Molecular recognition of molybdopterin converting factor by a nanobody

An aspartate on a loop near the C terminus marked one edge of the site on molybdopterin converting factor from Gammaproteobacteria. The site extended from there across two strands to a helix. Every structure and binding outcome here was computed, and none came from an assay.

Target sequence: MNDDLANITLEANGALIDHLGETAEIAMGPPYTVERVRGVAAERWPAAVGLISQSACARGDALLADDDEVTDGETIVLVPPVSGG

Starting nanobody: QVQLQESGGGLVAAGGSLRLSCAASGNVDRILMVGWYRQAPGKERELVASITSRGNINYADSVKGRFTISRDNAKNTVYLAMASLKPEDTAVYYCAANVVSGPYLSGYAVDVDKYWGQGTQVTVSS

The predicted pose of the binder on its target:
Amino acid sequence: MNDDLANITLEANGALIDHLGETAEIAMGPPYTVERVRGVAAERWPAAVGLISQSACARGDALLADDDEVTDGETIVLVPPVSGG
Amino acid sequence: QVQLQESGGGLVAAGGSLRLSCAASGNVDRILMVGWYRQAPGKERELVASITSRGNINYADSVKGRFTISRDNAKNTVYLAMASLKPEDTAVYYCAANVVSGPYLSGYAVDVDKYWGQGTQVTVSS
Repeated sequence: MNDDLANITLEANGALIDHLGETAEIAMGPPYTVERVRGVAAERWPAAVGLISQSACARGDALLADDDEVTDGETIVLVPPVSGG
Repeated sequence: QVQLQESGGGLVAAGGSLRLSCAASGNVDRILMVGWYRQAPGKERELVASITSRGNINYADSVKGRFTISRDNAKNTVYLAMASLKPEDTAVYYCAANVVSGPYLSGYAVDVDKYWGQGTQVTVSS
């Protein structure tokens, strides 16, 4: 087993729920960045790649930049863009 | 595959303590995280506490300061020490393990499966 794998819990919102469910688990190796989280999610759910790429990543209420670090066991919220009416 | 067996539930008076155990067997070296969840009647299952294979610990706000999660790697067992129990803690408690289960994908992603125990009832009387 790869000892440097991190478990990240993804909390999906909006249209992402149809793809990921309300929560989903991913495992990833370094680098432990938000950018990597997006990449792993896109590989795991390829039908949602466009929606994932357009989604913001948040830790609680704080929006994250792609080069921000993520930590093992953390929950990251995926917030898709809201469709206009 | 991973098998989980919970134990240690029961009836306890408010203010009392219990210690739950989650014994893991099978492909235990592939476990990334073990979490304790609870489900009260008519409510959704909620995460109570988790511990990763790398030692990171998280608690739900409702149990911080009262519950302590710990792990004994020699026994492949995760514990939930519950103190200052309240009637609101009454629920079926489940352990779950997040386990690496598939081949590597590009970008060093791997598949994760979640395995659940059968649950153990905790009842806190007023």

Numbering runs sequentially along each chain, without an antibody scheme, and all mutations belong to the binder. At the start, its CDR2 gathered around that aspartate, target Asp72, while CDR1 lay on target Leu5, Asn7 and Ala27. CDR3 followed the target strand from Glu25 to Ala27 and reached the helix bearing Arg36, Val40, Glu43 and Arg44. Each variant was built from the current lead, initially this design, and compared with it.

1. Leu32Ala/Arg54Gly/Gly107Ser changed all three CDRs. Leu32 had packed on target Leu5, Asn7 and Ala27, Arg54 had bonded to target Tyr32 and Asp72, and Gly107 had grazed target Glu43. The mutant looked like a large step backward in the prediction. No reliable complex emerged, perhaps because nonpolar packing and a salt bridge were removed together.

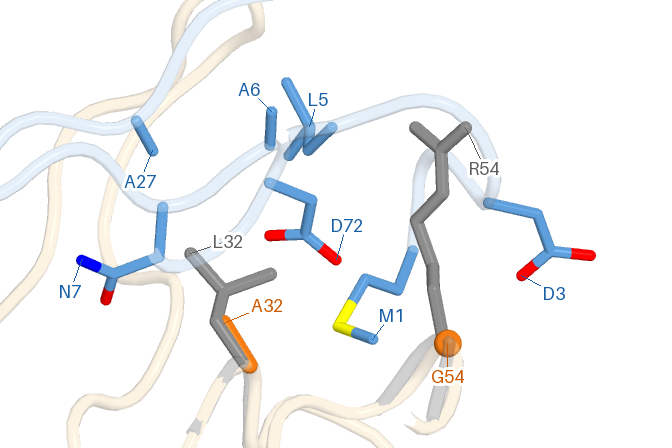
Arg54Gly and Leu32Ala are overlaid on the lead's pose near target Leu5, Asn7 and Asp72, with old side chains gray, new ones orange and target residues blue. Throughout, dashed lines are the polar contacts of just the one model drawn; the text goes by what most predictions agree on, which may be fewer bonds.

2. Asn98Arg/Ala109Met enlarged two CDR3 residues. Asn98 had hydrogen-bonded to target Asn7 and Glu25, and Ala109 had rested on target Val40. Predicted recognition was far poorer than in the current lead. The model found no dependable placement, and either long side chain may have crowded a close fit.

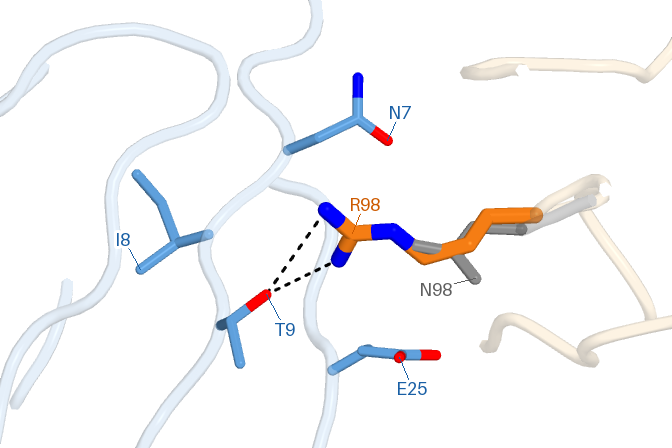
Asn98Arg is shown with target Asn7, Thr9 and Glu25.

3. Arg30Asn/Gly107Asp replaced a CDR1 arginine that brushed target Met1 and the CDR3 glycine beside target Glu43. Predicted affinity went up, and the variant became the current lead. Asn30 hydrogen-bonded to target Asn2, while Asp107 made no steady contact. An amide partner for the target's N-terminal loop was a plausible benefit, although the mutations were not tested separately.

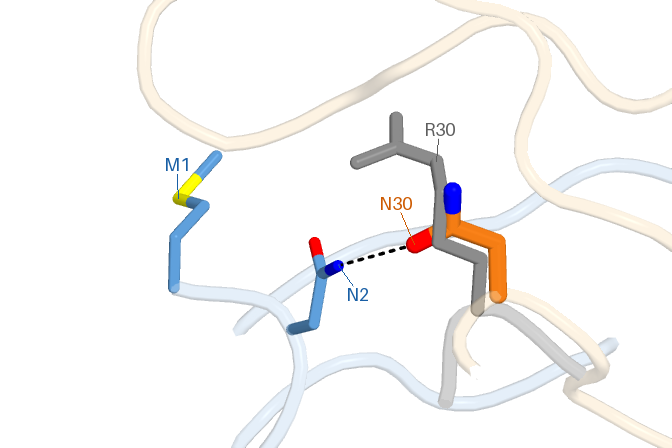
Arg30Asn is shown with target Met1 and Asn2.

4. Met33Gln/Val100Pro altered a CDR1 methionine lying on target Asn7 and a CDR3 valine in faint contact with target Asn2 and Leu5. The computed verdict was unfavorable. Gln33 still packed on Asn7 and Pro100 met Leu5, but binder Leu32 left Asn7. Proline may have constrained the loop, though the contacts offered no clear explanation.

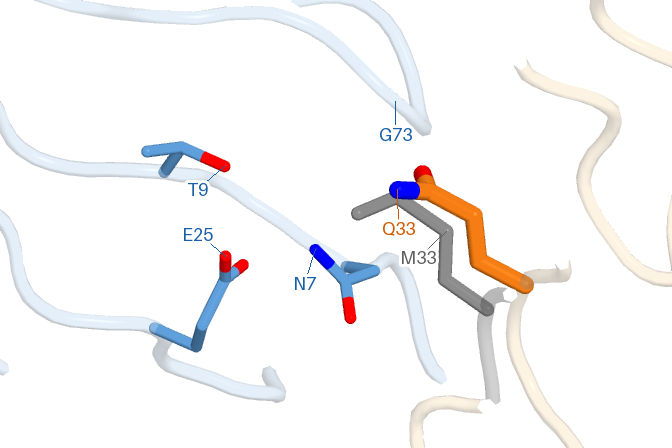
Met33Gln is shown with target Asn7, Thr9 and Glu25.

5. Met33Lys/Leu105Glu put charges in place of the methionine on target Asn7 and a CDR3 leucine packed against target Arg44. The result was a worse predicted binder. Lys33 added a hydrogen bond to target Thr9, but Glu105 found no steady partner, and binder Tyr108 and Val110 lost their backbone bonds to target Gly29 and Ala27. Removing the leucine may have loosened CDR3.

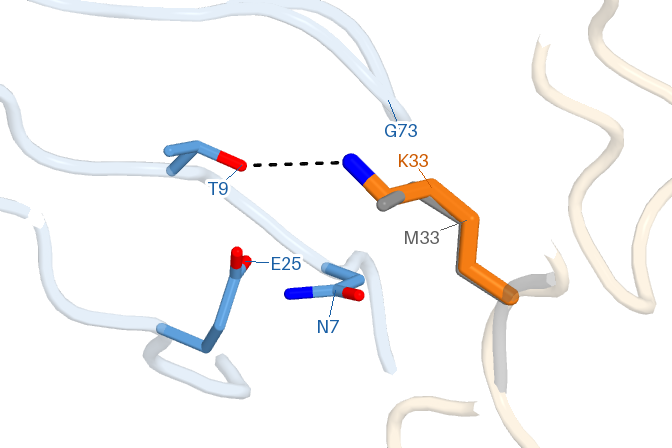
Met33Lys is shown with target Asn7, Thr9 and Glu25.

6. Thr52Asp/Tyr108Trp changed a CDR2 threonine hydrogen-bonded to target Asp72 and a CDR3 tyrosine packed on target Gly29, Arg36 and Val40. Bearing these substitutions, the binder was predicted to hold the target far less strongly. It could not be placed with confidence. Repulsion between the two aspartates and the bulk of tryptophan were both possible causes.

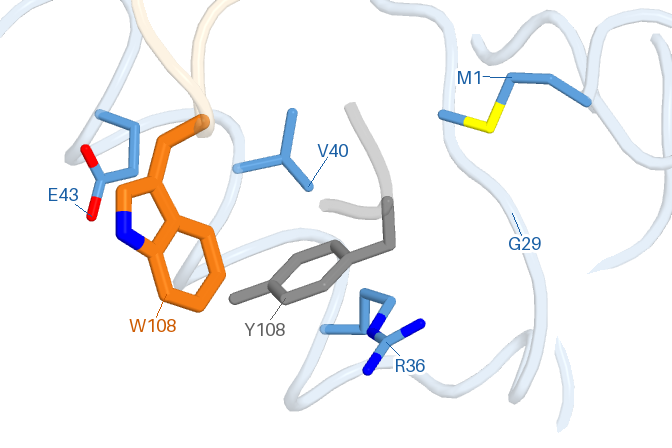
Tyr108Trp is overlaid on the lead's pose near target Gly29, Arg36 and Val40.

7. Leu32Trp/Asn56Leu/Asp111Glu affected the leucine on target Leu5 and Asn7, a CDR2 hydrogen bond to target Asp72, and a CDR3 salt bridge to target Arg44. As modelled, the mutant was a major setback. No trustworthy pose remained. Tryptophan may have been too large, and a leucine side chain could not hydrogen-bond to a carboxylate.

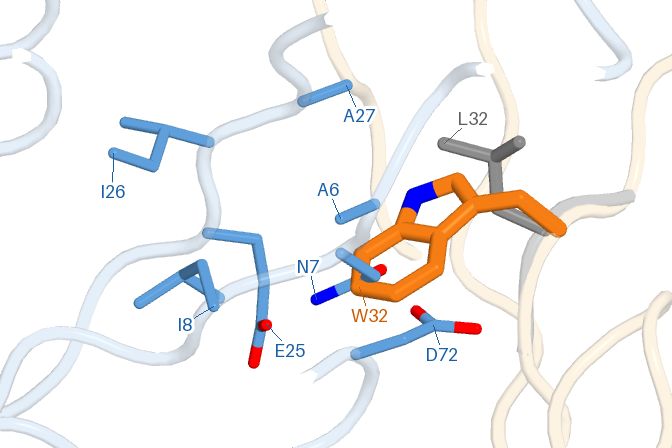
Leu32Trp is overlaid on the lead's pose near target Asn7, Ile26 and Ala27.

8. Asn56Gly/Tyr108Asn shortened the asparagine bonded to target Asp72 and the tyrosine lying on target Gly29, Arg36 and Val40. Modelled recognition was poorer than in the current lead. Gly56 only skimmed Asp72. Asn108 kept the backbone bond to Gly29 and added one to the target Pro30 backbone, which apparently did not offset the lost helix packing and Asp72 bond.

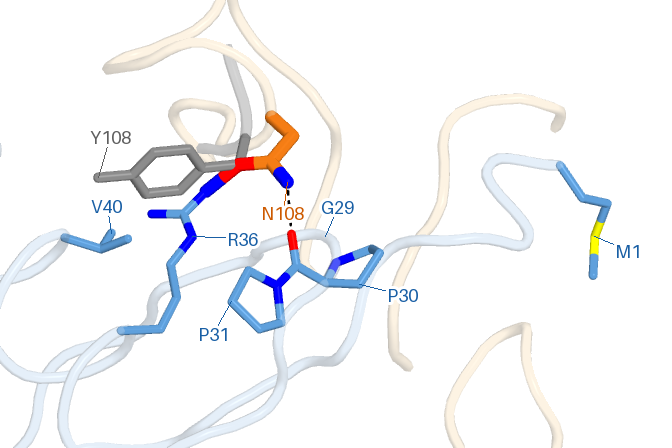
Tyr108Asn is shown with target Gly29, Pro30, Arg36 and Val40.

9. Met33Lys/Ser53Arg/Val100Arg introduced a basic residue into each CDR. Met33 had packed on target Asn7, Ser53 had lacked a steady contact, and Val100 had grazed target Asn2 and Leu5. Predicted affinity rose, making this the current lead. Lys33 bonded to target Thr9 and Glu25, Arg53 formed a salt bridge with target Asp3, and Arg100 hydrogen-bonded to Asn2. Positive charge probably suited this acidic surface, although Lys33 had not sufficed in variant 5.

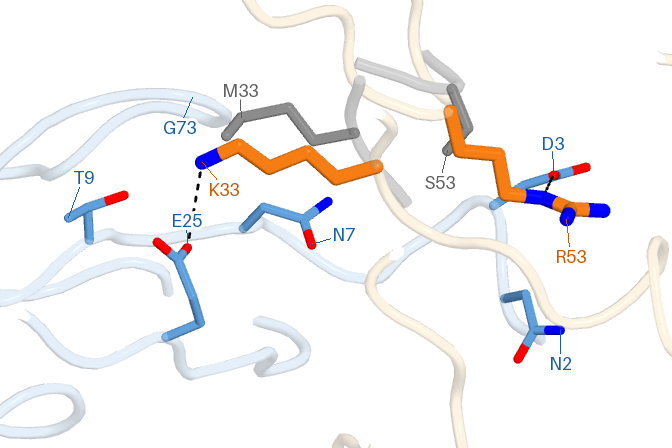
Met33Lys and Ser53Arg are shown with target Asn2, Asp3, Thr9 and Glu25.

10. Thr52Gly/Val112Leu changed the threonine on target Asn7 and Asp72 and a CDR3 valine that now only brushed target Ala27 and Arg44. The predicted verdict went against the pair. Leu112 packed along target Glu25, Ile26 and Ala27, but Gly52 gave up the Asp72 hydrogen bond, as did binder Asn56. The weakened CDR2 hold probably outweighed the added packing.

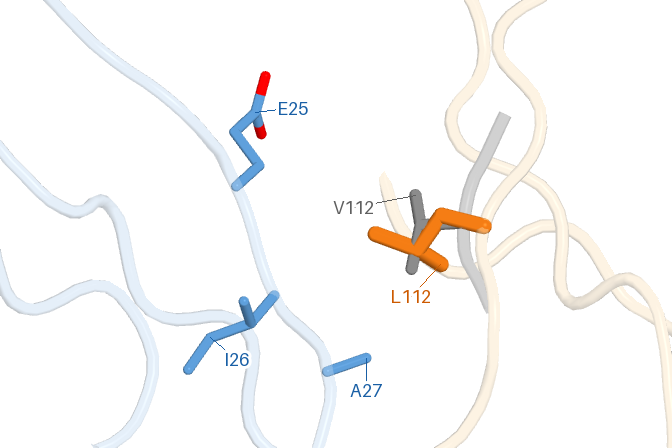
Val112Leu is shown with target Glu25, Ile26 and Ala27.

11. Asp29Gln/Arg53His replaced a CDR1 aspartate whose backbone bonded to target Asn2 and the arginine paired with target Asp3. The result was essentially no change in predicted binding, so the current lead stood. Gln29 kept only a faint contact, whereas His53 hydrogen-bonded to target Asn7 and the backbone of target Asn2 and Leu5. These bonds may have compensated for the lost salt bridge.

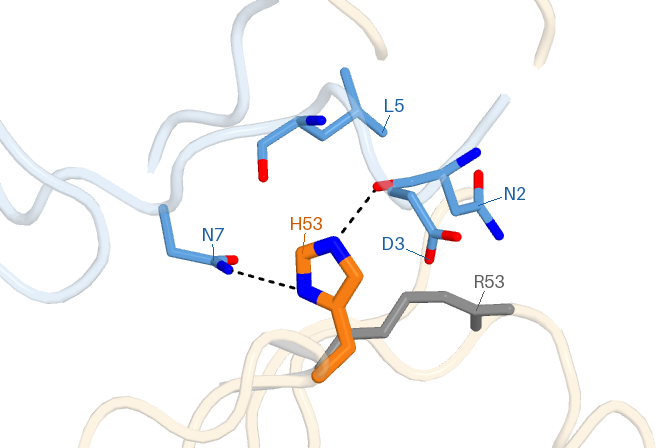
Arg53His is shown with target Asn2, Asp3, Leu5 and Asn7.

12. Arg53Lys/Arg54Val/Ser106Asp altered the arginines on target Asp3 and Asp72 and a CDR3 serine hydrogen-bonded to target Glu43. With these substitutions, the binder was expected to bind much less strongly. Lys53 made no steady contact, Val54 made only slight ones, and Asp106 sat near the like charge of Glu43. Binder Asp29, Asn30 and Arg100 all released target Asn2, suggesting that charge alone at position 53 did not secure that loop.

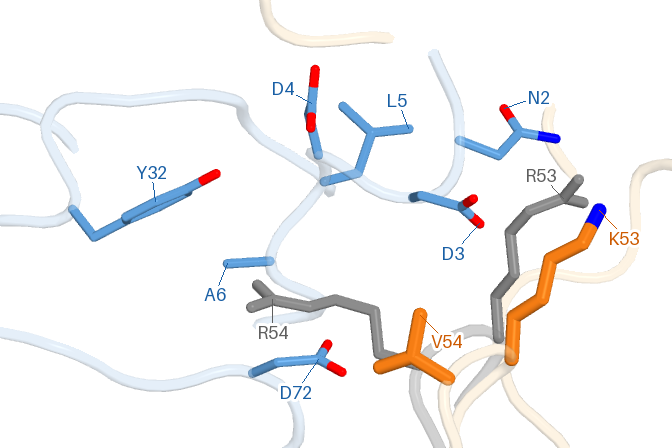
Arg54Val and Arg53Lys are shown with target Asn2, Asp3 and Asp72.

13. Leu32Ala/Lys33Pro changed adjacent CDR1 residues. Leu32 had packed on target Asn2 and Leu5, with a backbone bond to target Asn7, and Lys33 had bonded to target Thr9 and Glu25. The mutant looked far worse in the model. No credible complex formed, plausibly because both side-chain anchors disappeared while proline restricted the backbone.

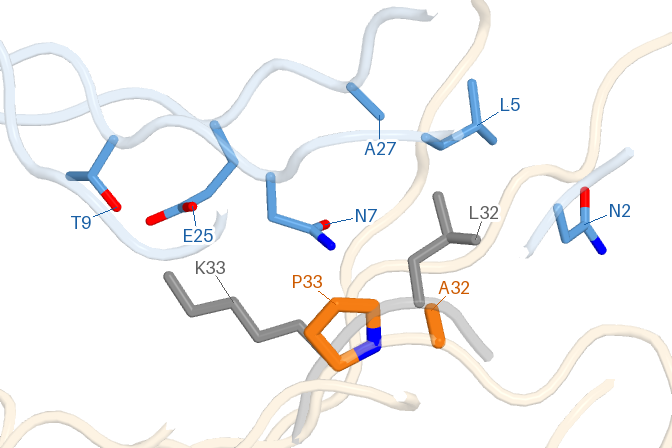
Lys33Pro and Leu32Ala are overlaid on the lead's pose near target Leu5, Asn7, Thr9 and Glu25.

14. Arg54Leu/Val112Ile replaced an arginine that by now merely packed on target Asp72 and the valine grazing target Ala27 and Arg44. Predicted recognition improved, and the variant became the current lead. Leu54 lay against target Asp3 and Asp72, Ile112 covered target Ile26 and Ala27, and binder Lys114 regained a salt bridge with target Glu25. Closer packing at either position may have helped.

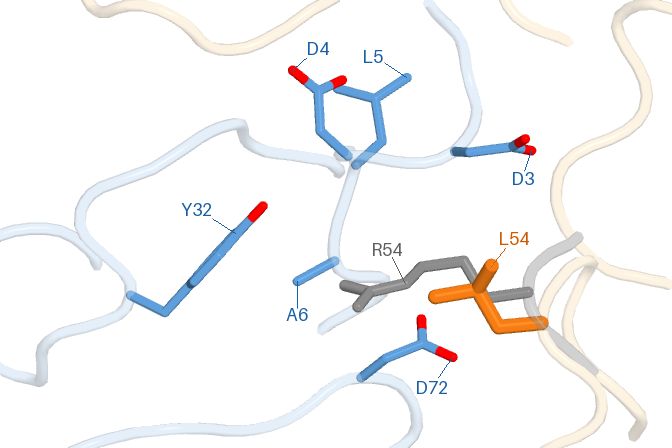
Arg54Leu is shown with target Asp3, Leu5 and Asp72.

15. Asn56Ser/Arg100Gln exchanged the residues hydrogen-bonded to target Asp72 and Asn2, respectively. Computed affinity went down. Both replacements preserved those bonds, so the local contacts did not explain the decline. Elsewhere, binder Leu32, Lys33 and Tyr104 lost contacts with target Asn2, Thr9 and Leu5, hinting at a shift in fit.

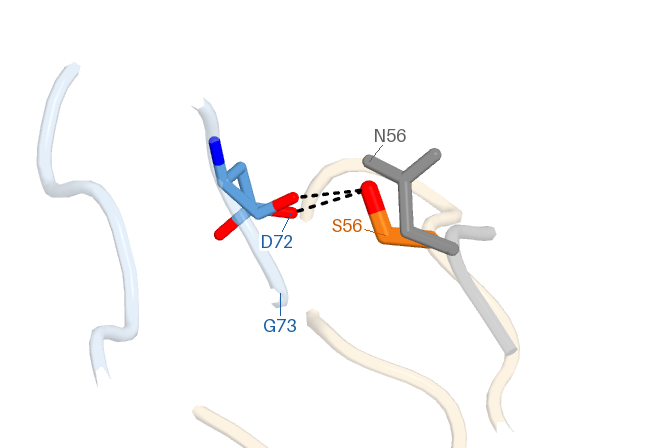
Asn56Ser is shown with target Asp72 and Gly73.

16. Leu54Trp/Tyr108Phe/Ala109Ile changed the leucine on target Asp3 and Asp72, the tyrosine backbone-bonded to target Gly29, and the alanine on target Met28 and Val40. The modelled verdict was strongly unfavorable. The binder's position became uncertain, possibly through crowding at 54 or 109.

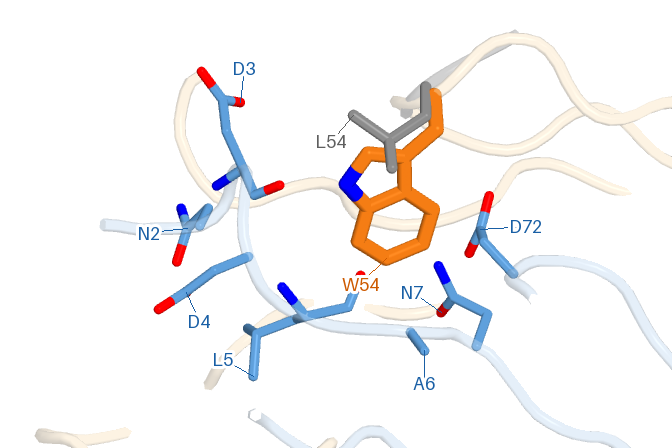
Leu54Trp is overlaid on the lead's pose near target Asp3, Leu5 and Asp72.

17. Tyr104Met/Val110Gln altered two CDR3 residues packed on target Leu5. Tyr104 had also hydrogen-bonded to target Asp4, and Val110 had paired backbones with target Ala27. The result was a much worse predicted binder. Gln110 retained the valine's contacts, but Met104 only brushed target Asn2, which binder Asp29, Asn30 and Leu32 released. The tyrosine may have helped hold the target's N-terminal loop in place.

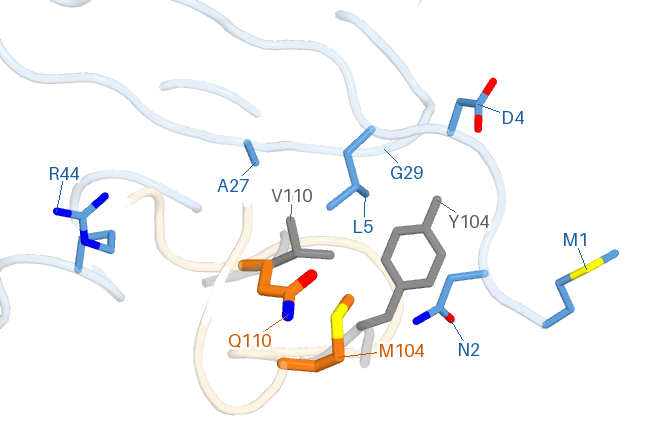
Val110Gln and Tyr104Met are shown with target Asn2, Asp4, Leu5 and Ala27.

18. Arg53Ser/Ile112Val restored two starting residues. Arg53 had engaged target Asn2 and Asp3, and Ile112 had covered target Ile26 and Ala27. So changed, the binder was predicted to bind far more weakly. Val112 still packed along the strand, whereas Ser53 lost the salt bridge and binder Asn30 left Asn2, making position 53 the likelier cause.

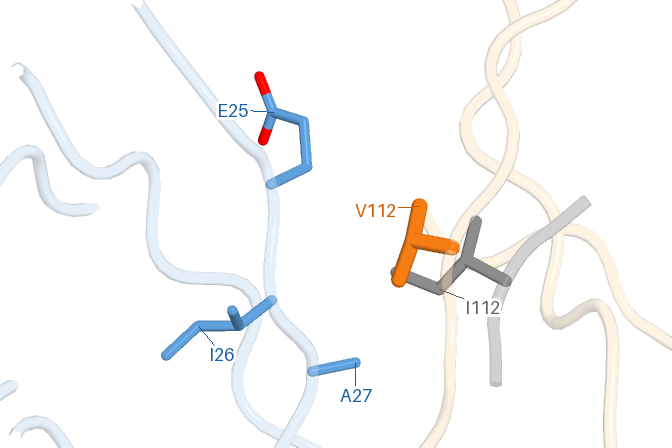
Ile112Val is shown with target Glu25, Ile26 and Ala27.

Variant 14 was the best design overall. It carried Arg30Asn/Met33Lys/Ser53Arg/Arg54Leu/Val100Arg/Gly107Asp/Val112Ile, had a confidently modelled interface, and was predicted to bind far better than the starting nanobody.

Final nanobody: QVQLQESGGGLVAAGGSLRLSCAASGNVDNILKVGWYRQAPGKERELVASITRLGNINYADSVKGRFTISRDNAKNTVYLAMASLKPEDTAVYYCAANVRSGPYLSDYAVDIDKYWGQGTQVTVSS

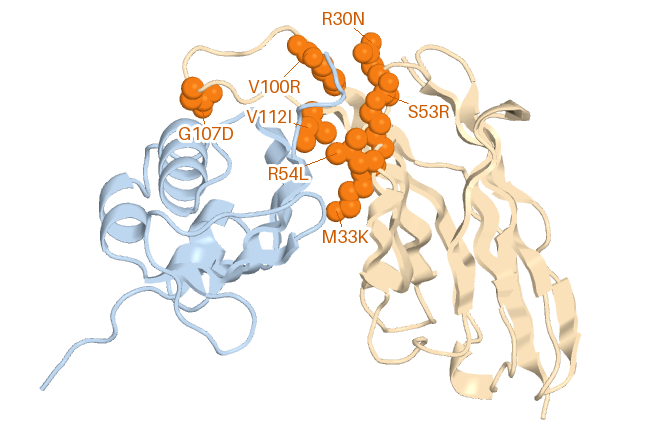
The final complex is shown with the target pale blue, the binder pale orange, and side chains that differ from the start as orange spheres.

Because mutations always came in groups, the preferences at single positions remained inferences. The predictions favored a binder that held the target's N-terminal loop, with Asn30 and Arg100 hydrogen-bonded to target Asn2, Tyr104 to target Asp4, and Leu32 packed on target Leu5. Binder position 53 appeared to need a side chain that engaged this loop, as arginine and histidine did. Target Glu25 suited basic partners, binder Lys33 and Lys114, while target Asp72 suited the neutral hydrogen-bond donors Thr52 and Asn56, with Leu54 alongside.

In CDR3, the predictions favored backbone bonds from Tyr108 and Val110 to target Gly29 and Ala27, a small Ala109 against target Met28 and Val40, and a branched nonpolar residue such as Ile112 on target Ile26 and Ala27. They disfavored variants that placed acids beside target Asp72 or at binder 106 next to target Glu43, replaced Leu32, enlarged Ala109, cut Thr52 or Asn56 to glycine, or introduced proline or tryptophan at the positions tried.